User: I have a target and a binder to work through. The target is the nrfFG subunit of the formate-dependent nitrite reductase complex from Pasteurellaceae, possibly just one domain of it: MRSSKNKLRTDPNNAETWLQLGEAYVQNNEFDSALVAYSNAEKLSGSKPNILGLAATALYYQAGQQMTPKVEQLLNEALAKDKNEVSSLSLLATIALENRQYQQAGMYLQQLLDSGNAAVDRRSVIQRMKMLDFLQRGKKGQNP
The starting design is a nanobody, numbered straight along its chain: EVQLVESGGGLVQAGGSLRLSCVASGITSGFLDMAWYRQPPGNERDWVATIMGRVILYADSVKGRFTVSRDNAKNTLYLQMNSLEPEDTATYYCWDLNSEIWGQGTLVTVSS

Computed backbone of the complex, before any changes:
């Protein structure tokens, strides 16, 4: 975070550095600041699918993990521009998992793996699929 | 080699609170993707909660009462248990998703 702030002090026209700062803010649960950083990146480089997906993610958590109409709008826009947009698919998988929609979560995770996109953290995706498999094998106390 | 050590168990009255810790060593992935399980006396281990990335899942029986968190700098997973009930009495284990290693457990006893 400090390094990105310092770079932006001397070169405020770097969209990638704004994105890195926004992701650091998300890691620190500073969602308002993350959204400002993503807005600055968007002003510099346009409404790219990855920016839209990152903004949807920050908004989801800012809203207390709620699929608000704005979050849905951003996800739909990002995926219309790139059907395999990494942040959007990751968030949809997360939402499906939180709602115990394990088959749907698995579909999003498989789509991430099948995309071949270098930005996909394949180890993390495989670990999520392992958790899904474990949860689907009839964990007691999970169902009423 | 992954090693997990739970602590923070003890005796507490119903309605009370406890905070469990799980200190992890030997984690090579650079992140803590882990779960809490519990084994009531004379019963099988039941899933309690999972944390993986920003995803946090809870068993229905503990949702709203238990909170999972982690401190990656300390390689420590936490379970904050509030509004404890006698049915929460169990040995609590942490479990590492990647290595599938279990800790040795910490006993929680909730008296009525």
């Amino acid at each position: 975070m400090r390094s990105s702030k310092n770079k932006l002090r001397t070169d405020p026209n770097n969209a990638e550095t704004w994105l890195q700062l926004g992701e650091a803010y998300v890691q620190n649960n500073e969602f308002d600041s993350a959204l400002v950083a993503y807005s600055n990146a968007e002003k510099l480089s346009g409404s790219k699918p990855n920016i839209l997906g990152l903004a949807a993610t920050a908004l989801y958590y800012q809203a207390g993990q709620q699929m608000t109409p704005k979050v849905e709008q951003l996800l739909n826009e990002a995926l219309a521009k790139d059907k395999n947009e990494v942040s959007s698919l990751s968030l949809l998988a997360t939402i499906a998992l939180e709602n115990r929609q394990y088959q749907q979560a698995g579909m999003y995770l498989q789509q991430l793996l099948d995309s071949g996109n270098a930005a996909v953290d394949r180890r993390s995706v495989i670990q999520r699929m392992k958790m899904l498999d474990f949860l689907q094998r009839g964990k007691k106390g999970q169902n009423p | 080699e992954v090693q997990l050590v739970e602590s923070g168990g003890g005796l507490v009255q119903a309605g009370g609170s406890l905070r469990l810790s799980c200190v992890a060593s030997g984690i090579t992935s650079g992140f803590l993707d882990m779960a809490w399980y519990r084994q009531p006396p004379g019963n099988e281990r039941d899933w309690v909660a999972t944390i993986m990335g920003r995803v946090i899942l809870y068993a229905d029986s503990v949702k709203g009462r238990f909170t999972v968190s982690r401190d990656n700098a300390k390689n420590t997973l936490y379970l904050q248990m509030n509004s404890l009930e006698p049915e929460d009495t169990a040995t609590y284990y942490c479990w590492d998703l990647n290595s599938e290693i279990w800790g040795q457990g910490t006993l929680v006893t909730v008296s009525s």
How does it sit on the target?

Model: Mostly through its second and third binding loops, CDR2 and CDR3. In CDR2, Thr50, Met52 and Leu57 gather around the target's Met131, Val55 rests on Thr94 and Leu97, and Arg54 hydrogen-bonds to Asn29 and to the backbone of Val26. In CDR3, Trp95 covers the target's Phe134, while Glu100 forms a salt bridge with Lys130. From the framework, Trp47 meets Leu135 and Asp60 pairs with Arg100. Structures and binding effects alike are computed from models, and no experiment has checked them.

User: Start with a double mutant, Val55Ile in CDR2 and Glu100Ser in CDR3. Favourable or unfavourable for binding?

Model: Unfavourable, by prediction, so the parent stays as it is. Val55 touches Thr94 and Leu97 of the target, and Glu100 bridges to Lys130. The model finds no reliable placement for the mutant, so its new contacts can't be read. Serine has no charge to keep the salt bridge, but with two mutations made together, neither can be singled out as the cause.

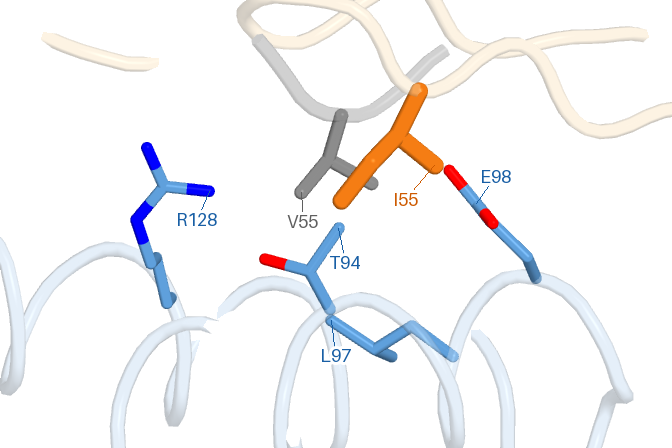
Val55Ile in close-up, with the old side chain in gray, the new one in orange, and the target's Thr94, Leu97, Glu98 and Arg128 in blue. The close-ups each come from a single predicted structure, whose polar contacts are dashed; some don't hold up in repeat predictions, and the text doesn't count them.

User: If Trp95Met were made in CDR3, would binding to the target suffer?

Model: No, the model expects binding to improve, and Met95 is carried forward into the new parent. Trp95 lies against the target's Phe134; Met95 rests on Pro144 instead. The binder's Trp47 now reaches Phe134 and Met131, while its Leu97 loses its contacts with Lys130, including a backbone hydrogen bond. Perhaps the slimmer methionine leaves Phe134 free for Trp47, though the exchange of contacts is mixed.

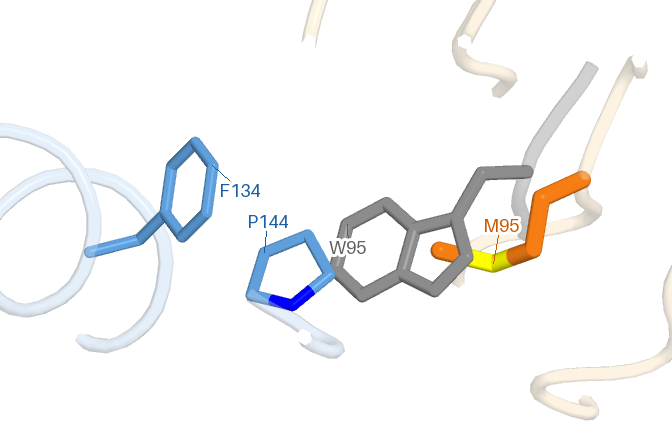
Trp95Met in close-up, with the target's Phe134 and Pro144.

User: Next, Ile56Arg in CDR2 together with Glu100Gly in CDR3. Does this mutant still hold onto the target as well as before?

Model: No, it is predicted to hold on far less well, and the parent is kept. Ile56 has no steady contact with the target, whereas Glu100 has its salt bridge with Lys130. Glycine has no side chain with which to make that bridge, and arginine brings in a new positive charge. The mutant has no trustworthy modelled position, so the harm can't be divided between the two mutations.

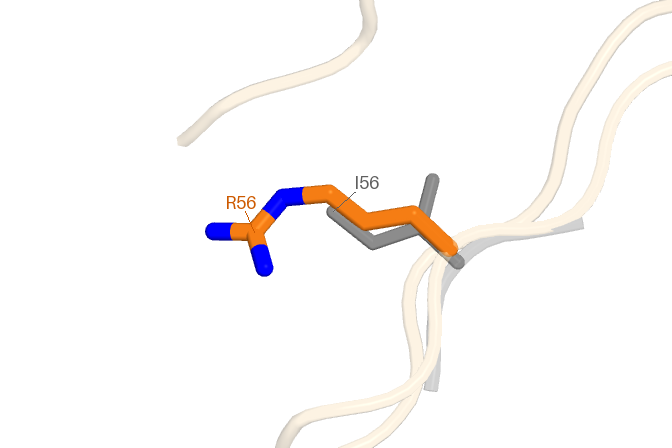
Ile56Arg in close-up, with the mutant laid onto the parent's pose and no target residue close enough to be drawn.

User: Real talk, is Met52Phe, in the middle of CDR2, bad news for binding?

Model: Yes, binding is predicted to suffer, and Met52 stays. In the parent it nestles against the target's Gln127, Arg128 and Met131. Phenylalanine is also greasy, but it is bulkier and more rigid, so it may not fit where the flexible methionine does. The model offers no dependable pose that would show what replaces those contacts.

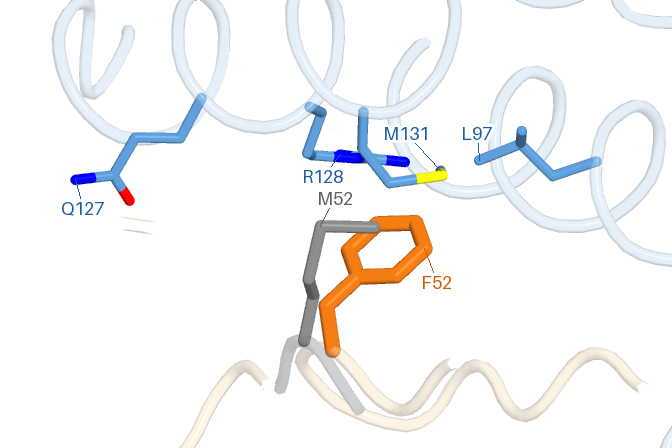
Met52Phe in close-up, with the target's Leu97, Gln127, Arg128 and Met131.

User: Glu100Gln changes the CDR3 glutamate to a side chain of nearly the same size but without the charge. Favourable or unfavourable?

Model: Neither; it looks neutral in the predictions, and the parent keeps Glu100. The salt bridge with the target's Lys130 disappears, and Gln100 finds no steady contact of its own. The likely reading is that this bridge adds little to predicted binding in this parent.

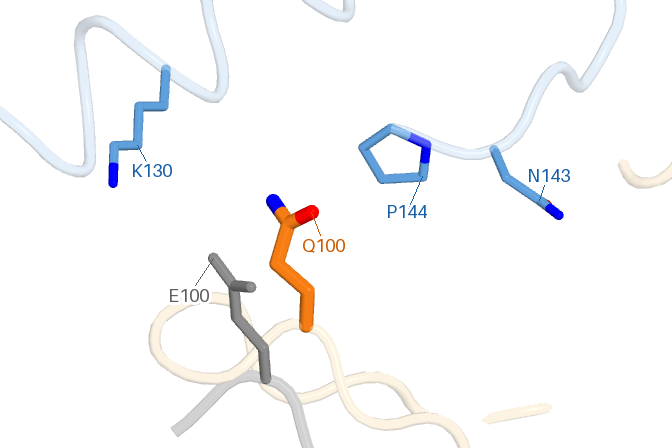
Glu100Gln in close-up, with the target's Lys130, Asn143 and Pro144.

User: If Arg54Phe and Leu57Glu were made together in CDR2, would binding suffer?

Model: Yes, the prediction is weaker binding, and neither mutation is kept. Arg54 hydrogen-bonds to Asn29 and to the backbone of Val26, and lies along Phe31 and Tyr61. Leu57 sits on the target's Leu97 and Met131. A phenylalanine side chain can't form those hydrogen bonds, and glutamate sets a charge among greasy neighbours. Either could plausibly hurt, but the pair doesn't say which does, and no firm pose emerges.

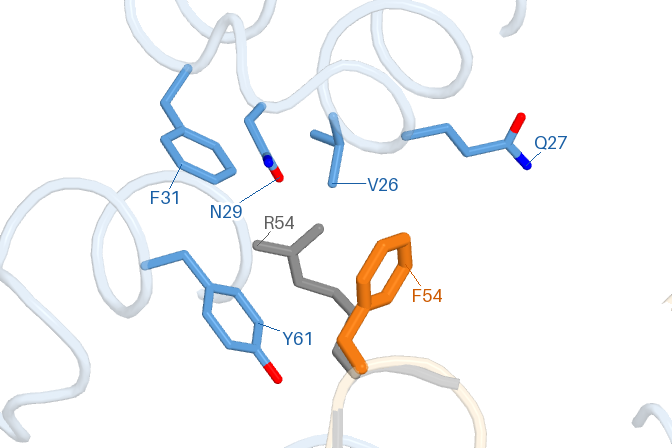
Arg54Phe in close-up, with the mutant laid onto the parent's pose beside the target's Val26, Gln27, Asn29, Phe31 and Tyr61.

User: Now Arg54Thr alone. Threonine is polar but short. Does the mutant still hold on as well as before?

Model: No, it is predicted to hold on much less well, so Arg54 remains in the parent. The same contacts are at stake: hydrogen bonds to Asn29 and the backbone of Val26, and packing on Phe31 and Tyr61. Threonine is probably too short to cover them all. Again the modelled pose is unreliable, but this time only position 54 has changed.

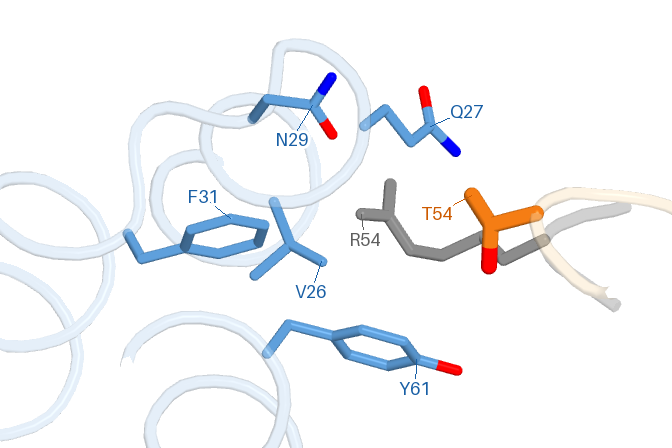
Arg54Thr in close-up, with the mutant laid onto the parent's pose beside the target's Val26, Gln27, Asn29, Phe31 and Tyr61.

User: Real talk, is Ile56Thr in CDR2 bad news for binding?

Model: No, good news: predicted binding rises, and Thr56 joins the parent. Neither Ile56 nor Thr56 steadily touches the target, yet the whole pose shifts. The binder's Asp33 gains a salt bridge with Arg128, Tyr37 meets Asn143, and Met52 reaches Leu97. In exchange, Trp47 leaves Met131, Met52 leaves Gln127, and Arg54 leaves Phe31. The gain may come from the new arrangement; the contacts don't show why threonine would bring it about.

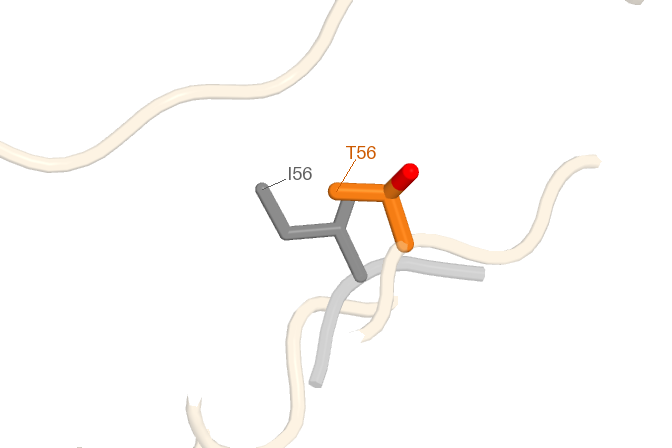
Ile56Thr in close-up, with no target residue near enough to be drawn.

User: Take Met52Val with Leu57Ile, both in CDR2. Favourable or unfavourable?

Model: Strongly unfavourable, according to the model, and both are dropped. Met52 lies against the target's Leu97, Arg128 and Met131, while Leu57 only grazes Leu97, Tyr102 and Leu135. Valine is shorter than methionine and may not reach as far. That is only a possibility, since the mutations came as a pair and the mutant's placement is uncertain.

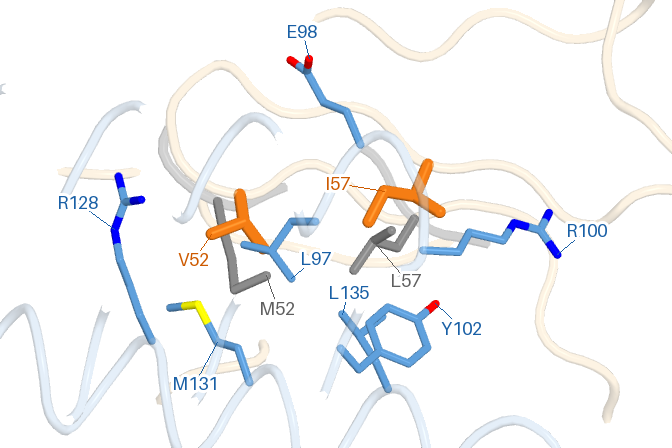
Met52Val and Leu57Ile in close-up, with the target's Leu97, Glu98, Arg100, Tyr102, Arg128, Met131 and Leu135.

User: If Val55Tyr were made, would binding suffer?

Model: Yes, severely, by prediction, and Val55 is kept. This small CDR2 side chain sits against the target's Leu97 and Glu98. Tyrosine is far larger and probably too big for the space. No confident arrangement of the mutant is available to confirm that.

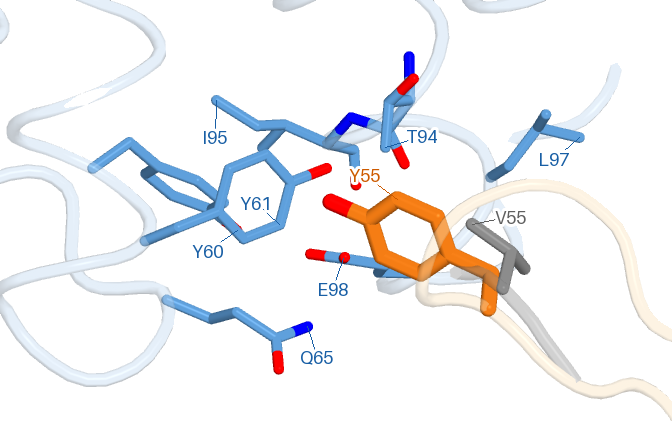
Val55Tyr in close-up, with the mutant laid onto the parent's pose beside the target's Tyr60, Tyr61, Gln65, Thr94, Ile95, Leu97 and Glu98.

User: Consider Leu57Ile by itself. Does that mutant hold onto the target as well as before?

Model: Yes, and even better, the model predicts, so Ile57 enters the parent. Leu57 made only glancing contact; Ile57 settles properly onto the target's Tyr102 and Leu135, at the cost of Tyr37's contact with Asn143. The two side chains are equally greasy and differ only in branching, so the better fit may come from shape. Since this mutation helps alone, suspicion for the failed pair moves towards Met52Val.

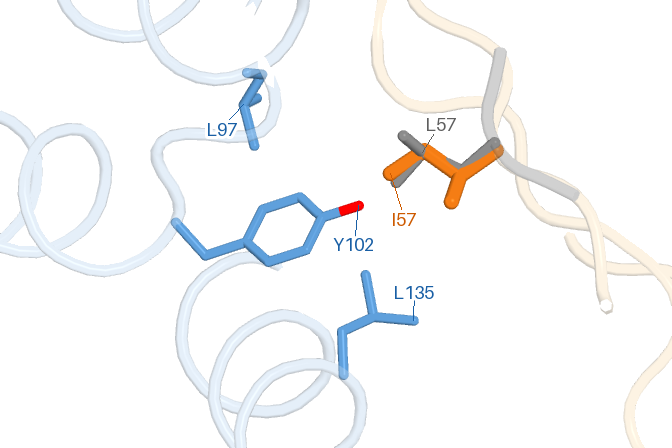
Leu57Ile in close-up, with the target's Leu97, Tyr102 and Leu135.

User: Real talk, is Leu32Lys in CDR1 plus Met95Trp in CDR3 bad news for binding?

Model: No, good news: binding is predicted to improve, and both mutations are carried forward. Position 32 has no steady target contact before or after. Met95 has none in this parent either, while Trp95 lands on Pro144, a proline that a broad aromatic ring plausibly suits. Asp33 also packs on Arg128, and Ile57 on Arg100. The pair can't show how much each mutation contributes.

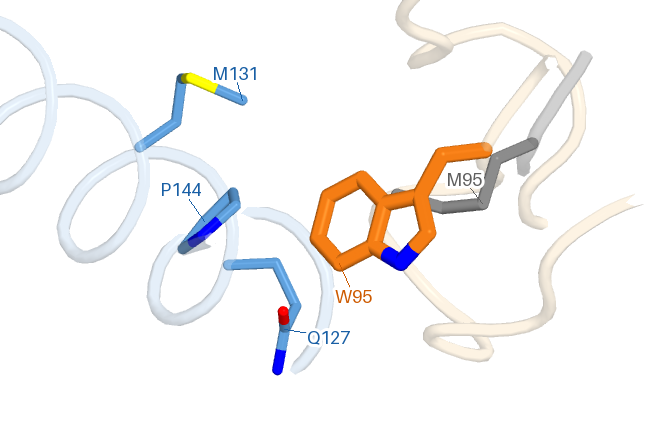
Met95Trp in close-up, with the target's Gln127, Met131 and Pro144.

User: Thr56Phe and Ile57Gln, neighbours in CDR2: favourable or unfavourable?

Model: Unfavourable, by prediction, and the parent is unchanged. Position 56 stays clear of the target either way. Ile57 packs on Arg100, Tyr102 and Leu135; Gln57 gives up Arg100 and Leu135 but gains hydrogen bonds to Tyr102 and the backbone of Leu97. Trp47 also picks up Met131. Those gains apparently don't compensate, perhaps because a polar side chain suits this greasy spot less well, though Phe56 may share the blame.

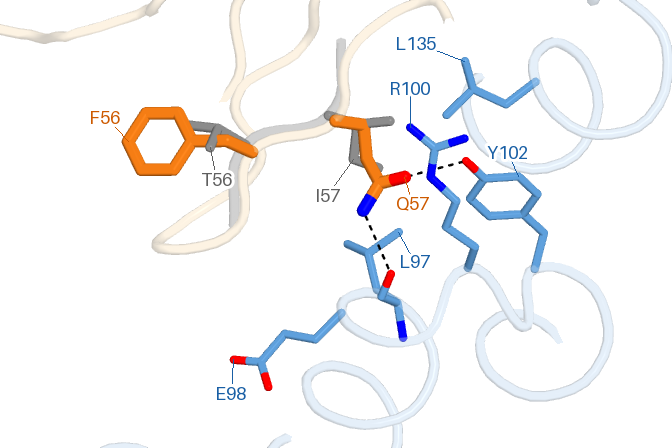
Ile57Gln and Thr56Phe in close-up, with the target's Leu97, Glu98, Arg100, Tyr102 and Leu135.

User: Val55Tyr again, now on the current parent. Would binding suffer?

Model: Yes, a large loss is predicted, and Val55 stays. It still rests on the target's Leu97 and Glu98, and the mutant still has no credible pose. The same result on two parents fits the idea that tyrosine is too bulky here.

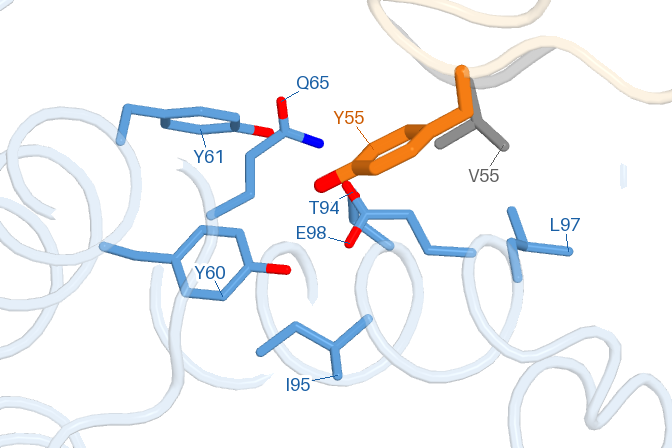
Val55Tyr on the newer parent in close-up, with the mutant laid onto the parent's pose beside the target's Tyr60, Tyr61, Gln65, Thr94, Ile95, Leu97 and Glu98.

User: And Arg54Ile? Does that mutant still hold on as well as before?

Model: No, the model has it holding on far less well, so Arg54 is retained. The arginine's hydrogen bonds to Asn29 and the Val26 backbone vanish, as does its contact with Tyr61. Ile54 rests on Glu98 instead, and the pose shifts, costing Ile57 its contact with Arg100 and Glu100 its salt bridge with Lys130. An isoleucine side chain can't hydrogen-bond, which probably explains part of the loss.

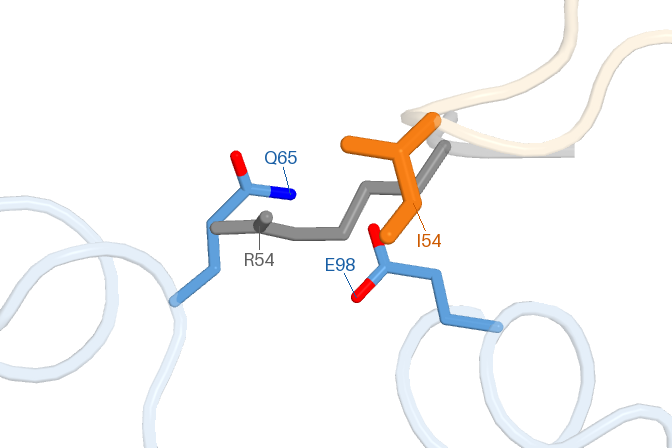
Arg54Ile in close-up, with the old binder laid onto the new pose beside the target's Gln65 and Glu98.

User: Which design comes out best overall?

Model: The parent that Arg54Ile was tried on. It differs from the starting design by Leu32Lys, Ile56Thr and Leu57Ile, with position 95 back to tryptophan, and it is predicted to bind far better than the start.
The best design: EVQLVESGGGLVQAGGSLRLSCVASGITSGFKDMAWYRQPPGNERDWVATIMGRVTIYADSVKGRFTVSRDNAKNTLYLQMNSLEPEDTATYYCWDLNSEIWGQGTLVTVSS

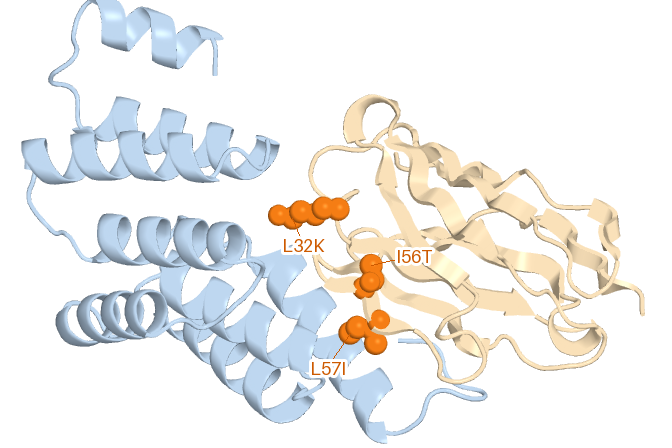
The whole final complex, with the target in pale blue, the binder in pale orange, and the side chains that differ from the start as orange spheres.

User: So what does this target want from a binder?

Model: Above all, the predictions favor arginine at position 54, long and able to hydrogen-bond to Asn29 and the Val26 backbone. Threonine and isoleucine each cost a lot there, and phenylalanine failed as part of a pair.

Position 55 wants a small, greasy side chain against Leu97 and Glu98. Avoid tyrosine; isoleucine remains unresolved, having been tried only in a pair. Position 52 favors flexible methionine over phenylalanine, and probably over valine. Position 57 favors isoleucine on Tyr102 and Leu135, while glutamate and glutamine both appeared in losing pairs.

Position 95 depends on its surroundings: methionine helped early, and tryptophan on Pro144 came in with a later gain. An acid at 100 can pair with Lys130, yet glutamine did equally well on an earlier parent, so that charge looks useful rather than essential. Position 56 shows that a residue can matter without touching the target, with threonine favored over isoleucine.

In the final model, Asp33 pairs with Arg128, Asn98 hydrogen-bonds to Arg123, and Trp47 covers Phe134 and Leu135. None of those three was mutated, so their importance is only inferred.